Side-chain swaps in a minibinder against a Bradyrhizobium PadR protein

The target is the transcription regulator PadR N-terminal domain-containing protein from Bradyrhizobium sp. LTSP849.

Target sequence: MISRLEELMLHIVLRGQGEATATDVQGQLSDAEGRERSFGAVFTTLDRMSAKKLVMWRKGTAQSRPGGRAPRLYEITGAGRAALDEAFRARQFASGFDAAPGLRGAKP

Starting binder sequence: SARERLRRKFNAAVDNLGRHFEARVKSRRKARKIRRAARRRKKSMSGLDASIDEYKAALENLGNELAEIKDADEEEEEEE

A model of the two together, with the target as the first chain:
């Protein structure tokens, strides 16, 4: 079973349609939670999710800024989609509503 | 101050990235390269009145750089 943070990040990656960078995920996660999320935490969580095969990534186009590096572009995997489906079914069974608990990435 | 908070958040994020990738390489040489890259990035930003966007760009560039070091470390293991 994936964590609430992983679940939210998988939705963000899925919505990105294979084009999500860590900065994109950080921005959307911060917007969804109403507070600034640490970039380090987001990047390292994405790397751990890649190790768990919930997402994969490819190199994007290097940025024109000084010191620019090709960013990782994250895409959800079949295992990631299955994990989302499992979480949705468990929440549907337990709740019956689209309730606020599913939007909190960590226990308040 | 807001600038001090931004610098602290930046430094913490750099440390987090460094620790994460340092723990994921097997080569001691690559681990030292990761530590040096993180330290150099903190130093390069320490005297600047950088904007939020400049800090974000620096963090993403660092994260991608450290990830490349990890990728190269995995290739060396396979060759060995």
């Amino acid at each position: 079973m994936i964590s609430r943070l992983e679940e939210l990040m998988l939705h963000i990656v899925l919505r990105g349609q294979g084009e999500a960078t860590a900065t994109d995920v950080q921005g959307q996660l911060s917007d969804a939670e109403g507070r600034e999320r640490s970039f380090g935490a987001v990047f390292t969580t994405l790397d751990r999710m890649s190790a768990k095969k919930l997402v994969m990534w490819r190199k994007g186009t290097a940025q024109s800024r000084p010191g620019g590096r090709a960013p990782r572009l994250y895409e959800i995997t079949g295992a990631g989609r299955a994990a989302l489906d499992e979480a949705f079914r468990a929440r549907q069974f337990a709740s019956g509503f689209d309730a606020a608990p599913g939007l909190r990435g960590a226990k308040p | 101050s807001a600038r001090e908070r931004l610098r602290r958040k930046f430094n913490a994020a750099v440390d987090n990235l460094g620790r994460h990738f340092e723990a994921r390489v097997k080569s001691r040489r690559k681990a030292r390269k990761i530590r040096r890259a993180a330290r150099r990035r903190k130093k390069s930003m320490s005297g600047l009145d950088a904007s939020i966007d400049e800090y974000k760009a620096a963090l993403e560039n660092l994260g991608n750089e450290l990830a490349e070091i990890k990728d190269a470390d995995e290739e060396e293991e396979e060759e060995e």

All structures and binding effects described here are computed, and none is measured.

The first design carries p.Glu60Tyr, and its predicted affinity turns out far lower than that of the template, the best binder so far and at this point the starting sequence. Glu60, in the binder's third helix, hydrogen-bonds to target Thr23 and rests against target Phe39. With tyrosine, no reliable binding arrangement emerges, perhaps because a bulky ring cannot stand in for a carboxylate here.

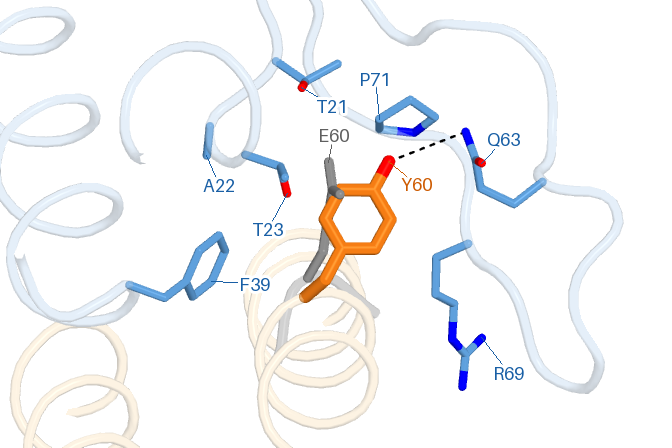
The p.Glu60Tyr swap near Thr23 and Phe39, with the old side chain in gray, the new one in orange and target residues in blue. The close-ups each come from a single predicted structure, whose polar contacts are dashed; some don't hold up in repeat predictions, and the text doesn't count them.

The binder with p.Lys9Gln and p.Arg24Tyr is predicted to underperform the template by a wide margin. Both positions lie in the first helix, where Lys9 grazes target Glu36 and Arg24 sits near the like-charged target Arg48. Removing that apparent repulsion might seem helpful, yet the complex becomes uncertain, and neither swap can be blamed alone.

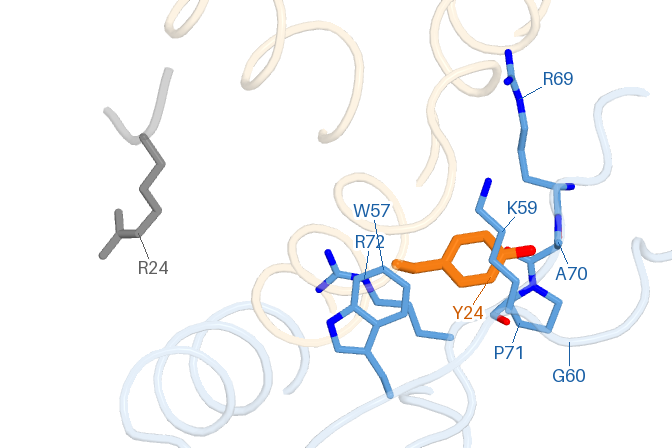
The p.Arg24Tyr swap laid onto the template's pose, with target Trp57, Lys59, Arg69 and Arg72.

With p.Arg24Glu and p.Glu68Lys, the binder should hold the target far less avidly than the template does. Glu24 could in principle attract target Arg48, but Lys68 puts a positive charge where the third helix had a salt bridge to target Arg69. No dependable placement results, and either charge reversal may be responsible.

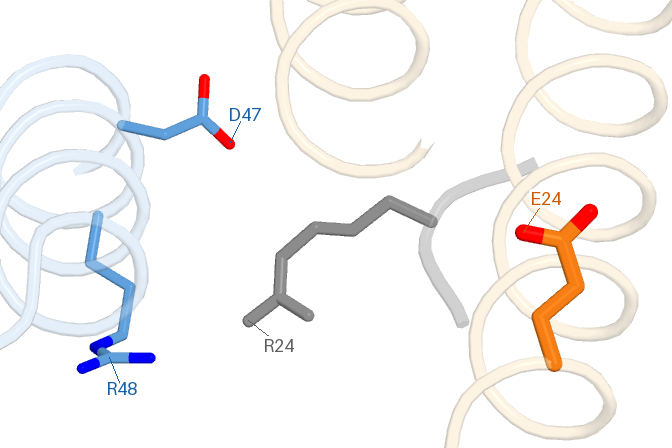
The p.Arg24Glu swap laid onto the template's pose, with target Asp47 and Arg48.

The swap p.Asp71Asn is likely detrimental to binding relative to the template. Asp71, in the third helix, only brushes target Trp57 and Arg72, and asparagine keeps no consistent contact. Binder Asn61 and Asn64 newly lean on target Arg69 and Arg72, respectively, so the contacts do not readily explain the decline.

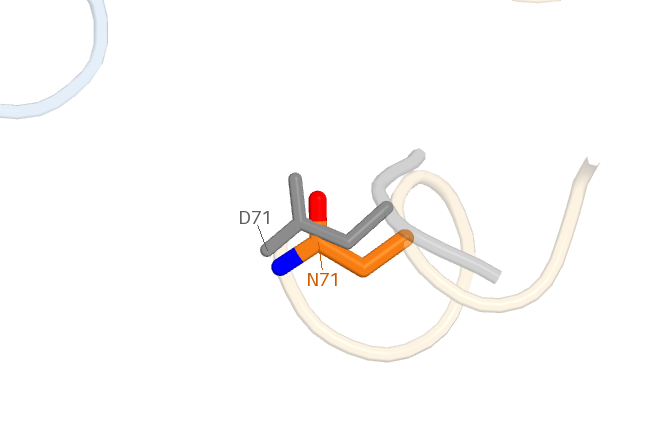
The p.Asp71Asn swap, with the old binder laid onto the new pose and no target residue near enough to draw.

Predicted affinity following p.Glu60Leu and p.Asp71Asn turns out far lower, and the binder finds no convincing position on the target. Leucine cannot reproduce the side-chain hydrogen bond from Glu60 to target Thr23. Since p.Asp71Asn alone is less damaging, the leucine probably adds a penalty of its own.

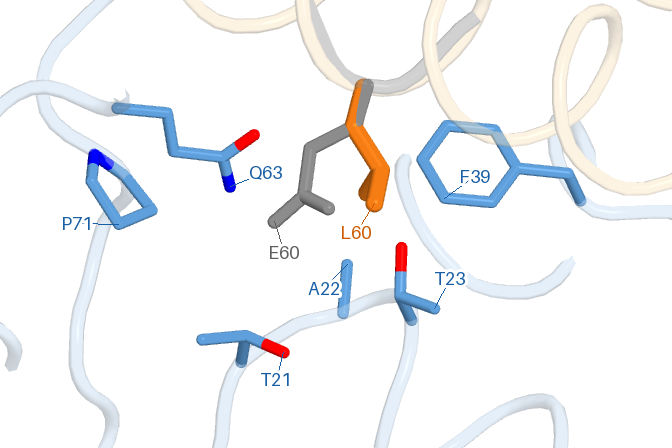
The p.Glu60Leu swap laid onto the template's pose, with target Thr21, Thr23 and Phe39.

The binder with p.Glu60Arg is expected to fall far short of the template. A long, positive side chain replaces the acidic partner of target Thr23, and the complex is again poorly defined. Together with tyrosine and leucine, this suggests that the site prefers a carboxylate.

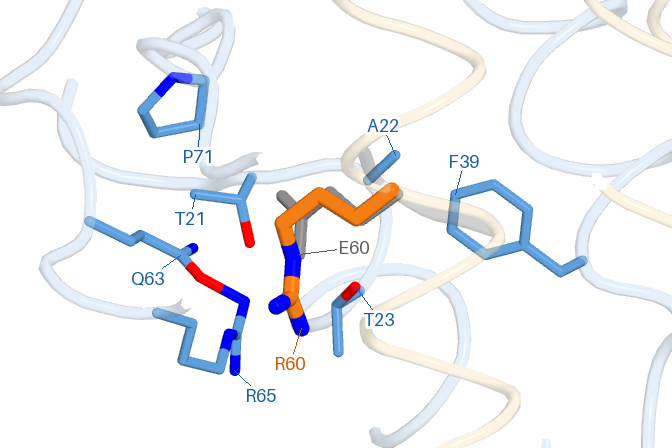
The p.Glu60Arg swap laid onto the template's pose, with target Thr23, Phe39 and Arg65.

A design combining p.Leu59Ile and p.Lys70Arg, both in the third helix, should bind less avidly than the template. Ile59 still meets target Phe39, and Arg70 keeps both the salt bridge to target Asp47 and the unfavorable proximity of target Arg72. Binder Asn61, however, loses its hydrogen bond to the backbone of target Arg69, so these conservative swaps may shift the helix.

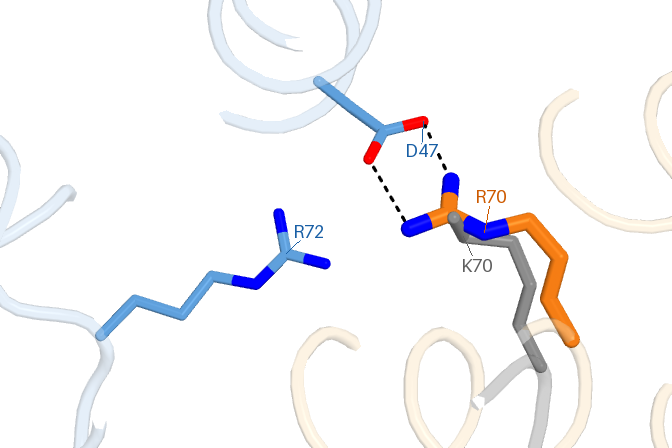
The p.Lys70Arg swap with target Asp47 and Arg72.

The swap p.Asn16Thr is likely to be severely detrimental to binding. Asn16, in the first helix, lies against target Gly40, and with threonine the binder cannot be placed with confidence. Glycine lets a partner come close to the backbone, where a side chain branched at its first carbon may fit poorly.

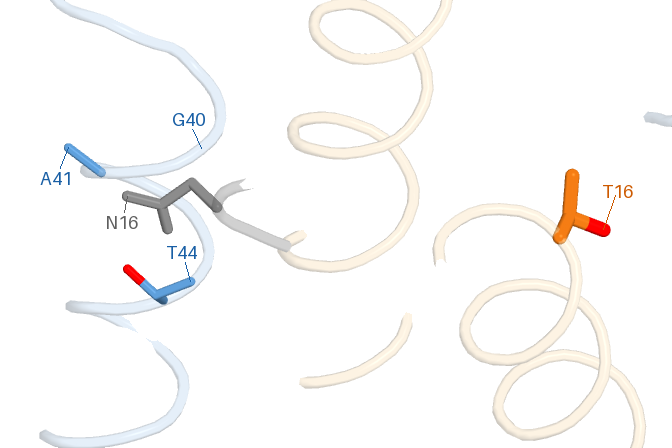
The p.Asn16Thr swap laid onto the template's pose, with target Gly40, Ala41 and Thr44.

Following p.Leu59Met and p.Glu65Asp, computed affinity turns out lower. Met59 preserves the contact with target Phe39, and Asp65 adds a salt bridge to target Arg69, which Glu65 merely rested against. Binder Glu60 gains a hydrogen bond to the backbone of target Ala22, and binder Asn61 touches Arg69. However, Arg69 loses its salt bridge to binder Glu68 and its backbone hydrogen bond to Asn61, while binder His20 loosens against target Asp47. The new bridge thus seems only to replace an old one.

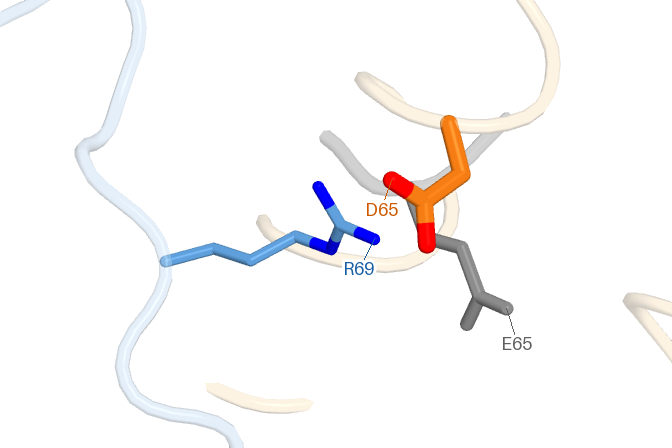
The p.Glu65Asp swap with target Arg69.

The binder with p.Ala67Glu is predicted to underperform the template greatly. Ala67, in the third helix, has only a marginal contact with target Arg72. Glutamate would seem to complement that charge, but no trustworthy complex forms in the model, possibly because the position has little room.

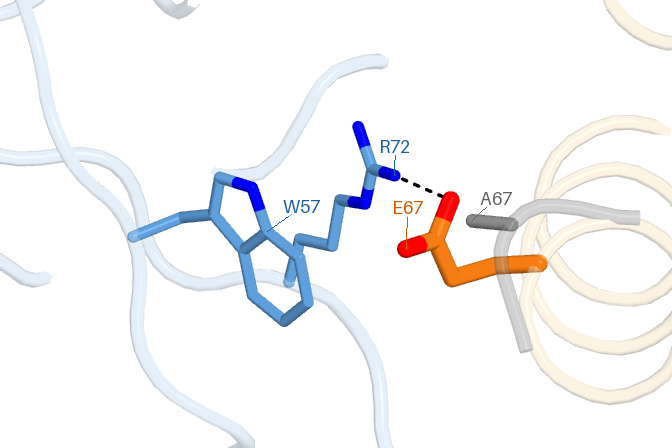
The p.Ala67Glu swap with target Trp57 and Arg72.

With p.Asn16Asp and p.Glu60Asp, the binder should hold the target more avidly, and this design becomes the template. Asp16 hydrogen-bonds to target Ser38 and the backbone of target Gly40. Asp60 gives up target Phe39 but keeps the hydrogen bond to target Thr23 and adds bonds to the backbone of target Ala22 and Thr23. Binder His20 and Phe21 leave target Asp47, with His20 now reaching target Gly40 and Ala41, and binder Lys56 settles against Thr23. Short carboxylates suit the exposed backbone amides at the start of a helix, which may explain the gain, although neither swap is tested alone.

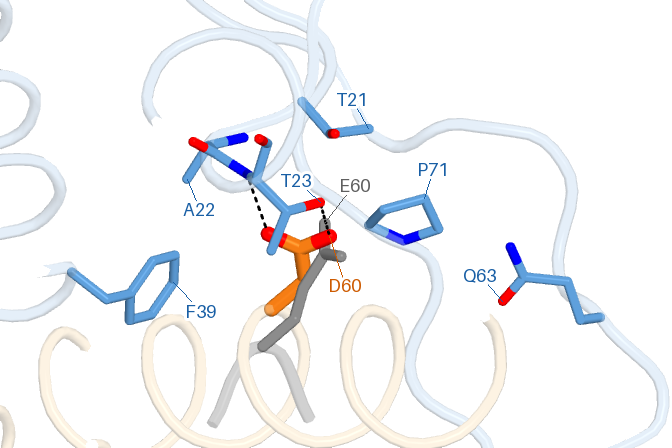
The p.Glu60Asp swap with target Thr21, Ala22, Thr23 and Phe39.

Relative to the new template, p.Phe21Asp is likely highly detrimental to binding. Phe21, in the first helix, covers target Phe43 and Thr44, whereas the aspartate variant has no well-defined binding mode. Trading an aromatic ring for a charge on this largely nonpolar patch is probably costly.

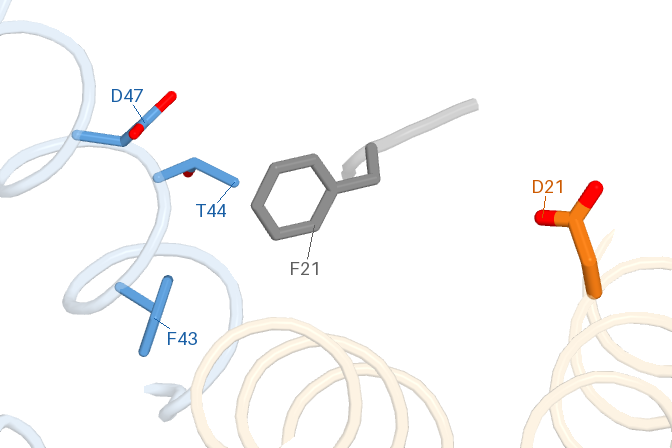
The p.Phe21Asp swap laid onto the template's pose, with target Phe43, Thr44 and Asp47.

Modelled affinity following p.Leu17Ile and p.Glu65Gln turns out much lower, and the binder's placement becomes unreliable. Leu17, in the first helix, nestles against target Phe39, Gly40 and Phe43, while Glu65 lies along target Arg69. Either the altered branching at position 17 or the lost charge at position 65 could account for this.

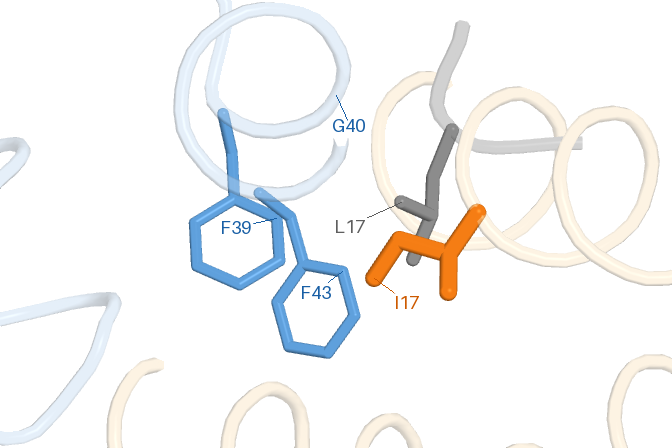
The p.Leu17Ile swap with target Phe39, Gly40 and Phe43.

The binder with p.Leu17Phe and p.His20Val is expected to underperform the template. Phe17 retains the leucine's partners, but Val20 touches only target Thr44, whereas histidine also reached target Gly40 and Ala41. Binder Asp16 loses its hydrogen bond to the Gly40 backbone as well. Reduced coverage by valine is a plausible cause, though the larger phenylalanine may contribute.

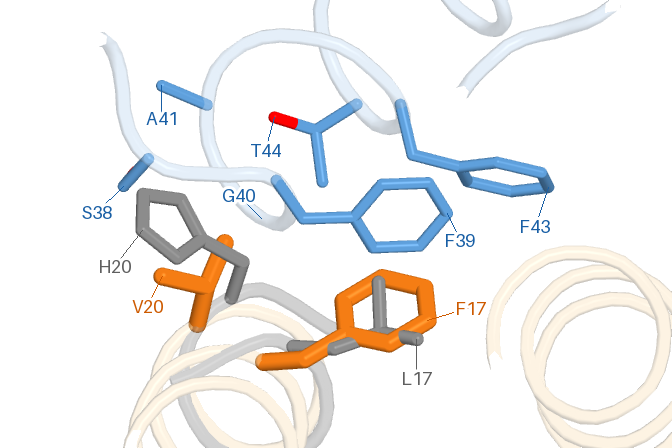
The p.Leu17Phe and p.His20Val swaps with target Phe39, Gly40, Ala41, Phe43 and Thr44.

A design carrying p.His20Arg and p.Asn61Asp should bind more avidly than the template, and both swaps are carried forward. Arg20 keeps the histidine's contacts with target Gly40, Ala41 and Thr44. In the third helix, Asp61 still lies against target Arg69 and now forms a salt bridge with it. This pairing may outweigh the loss of binder Asp16's hydrogen bond to the Gly40 backbone, but the credit cannot be divided between the swaps.

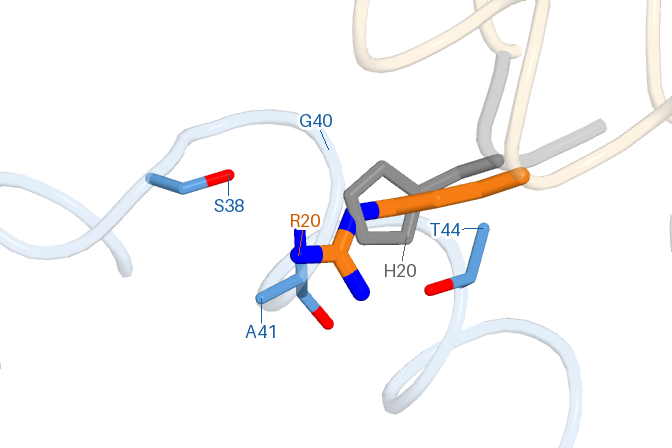
The p.His20Arg swap with target Ser38, Gly40, Ala41 and Thr44.

The swap p.Asn64Asp is likely beneficial for binding, and it too enters the template. Asn64, in the third helix, touches and hydrogen-bonds to target Arg72. Aspartate forms salt bridges with target Lys59 and Arg72, both on strands, and hydrogen-bonds to the Arg72 backbone, while binder Asp60 gains a bond to target Thr21. Because the two side chains have nearly the same shape, the added charge is the probable cause.

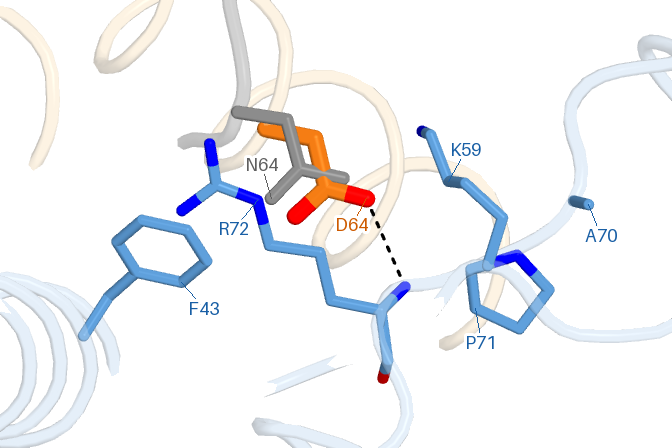
The p.Asn64Asp swap with target Lys59, Pro71 and Arg72.

The best design overall therefore combines p.Asn16Asp, p.His20Arg, p.Glu60Asp, p.Asn61Asp and p.Asn64Asp. Its interface is confidently modelled, and it is predicted to bind far better than the starting binder.

Final binder sequence: SARERLRRKFNAAVDDLGRRFEARVKSRRKARKIRRAARRRKKSMSGLDASIDEYKAALDDLGDELAEIKDADEEEEEEE

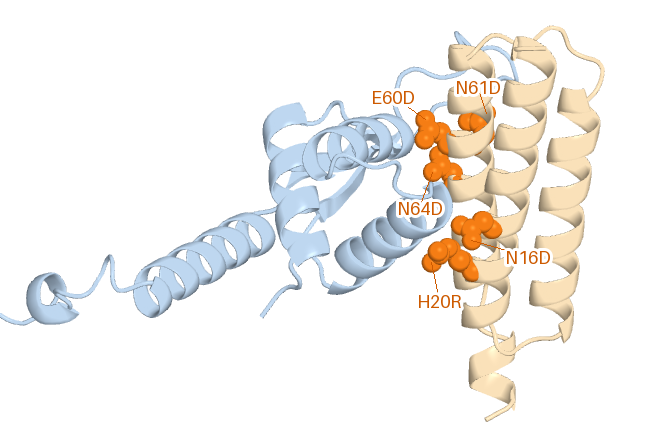
The whole final complex, with the target in pale blue, the binder in pale orange and side chains that differ from the start as orange spheres.

The predictions favor a nonpolar core in which binder Leu17, Phe21 and Leu59 cover target Phe39 and Phe43. Beside it, they favor aspartate at binder position 16, facing target Ser38, and a side chain at position 20 long enough to span target Gly40, Ala41 and Thr44. The third helix fares best with acidic residues, namely Asp60 at target Thr21, Ala22 and Thr23, Asp64 between target Lys59 and Arg72, and Asp61 and Glu68 beside target Arg69, although only Glu68 retains that salt bridge in the final model. Basic residues serve the target's acids, with binder Arg24 and Lys70 pairing with Asp47 and binder Lys9 with Glu36.

The same predictions argue against aromatic, aliphatic or basic residues at binder position 60, threonine at 16, aspartate at 21 and asparagine at 71. Even conservative swaps at 17 and 59 fare poorly, though they are tested only in combination. Negative charge appears to help where a short side chain already meets a suitable partner, and the result with glutamate at 67 cautions against adding it merely because a target arginine is nearby.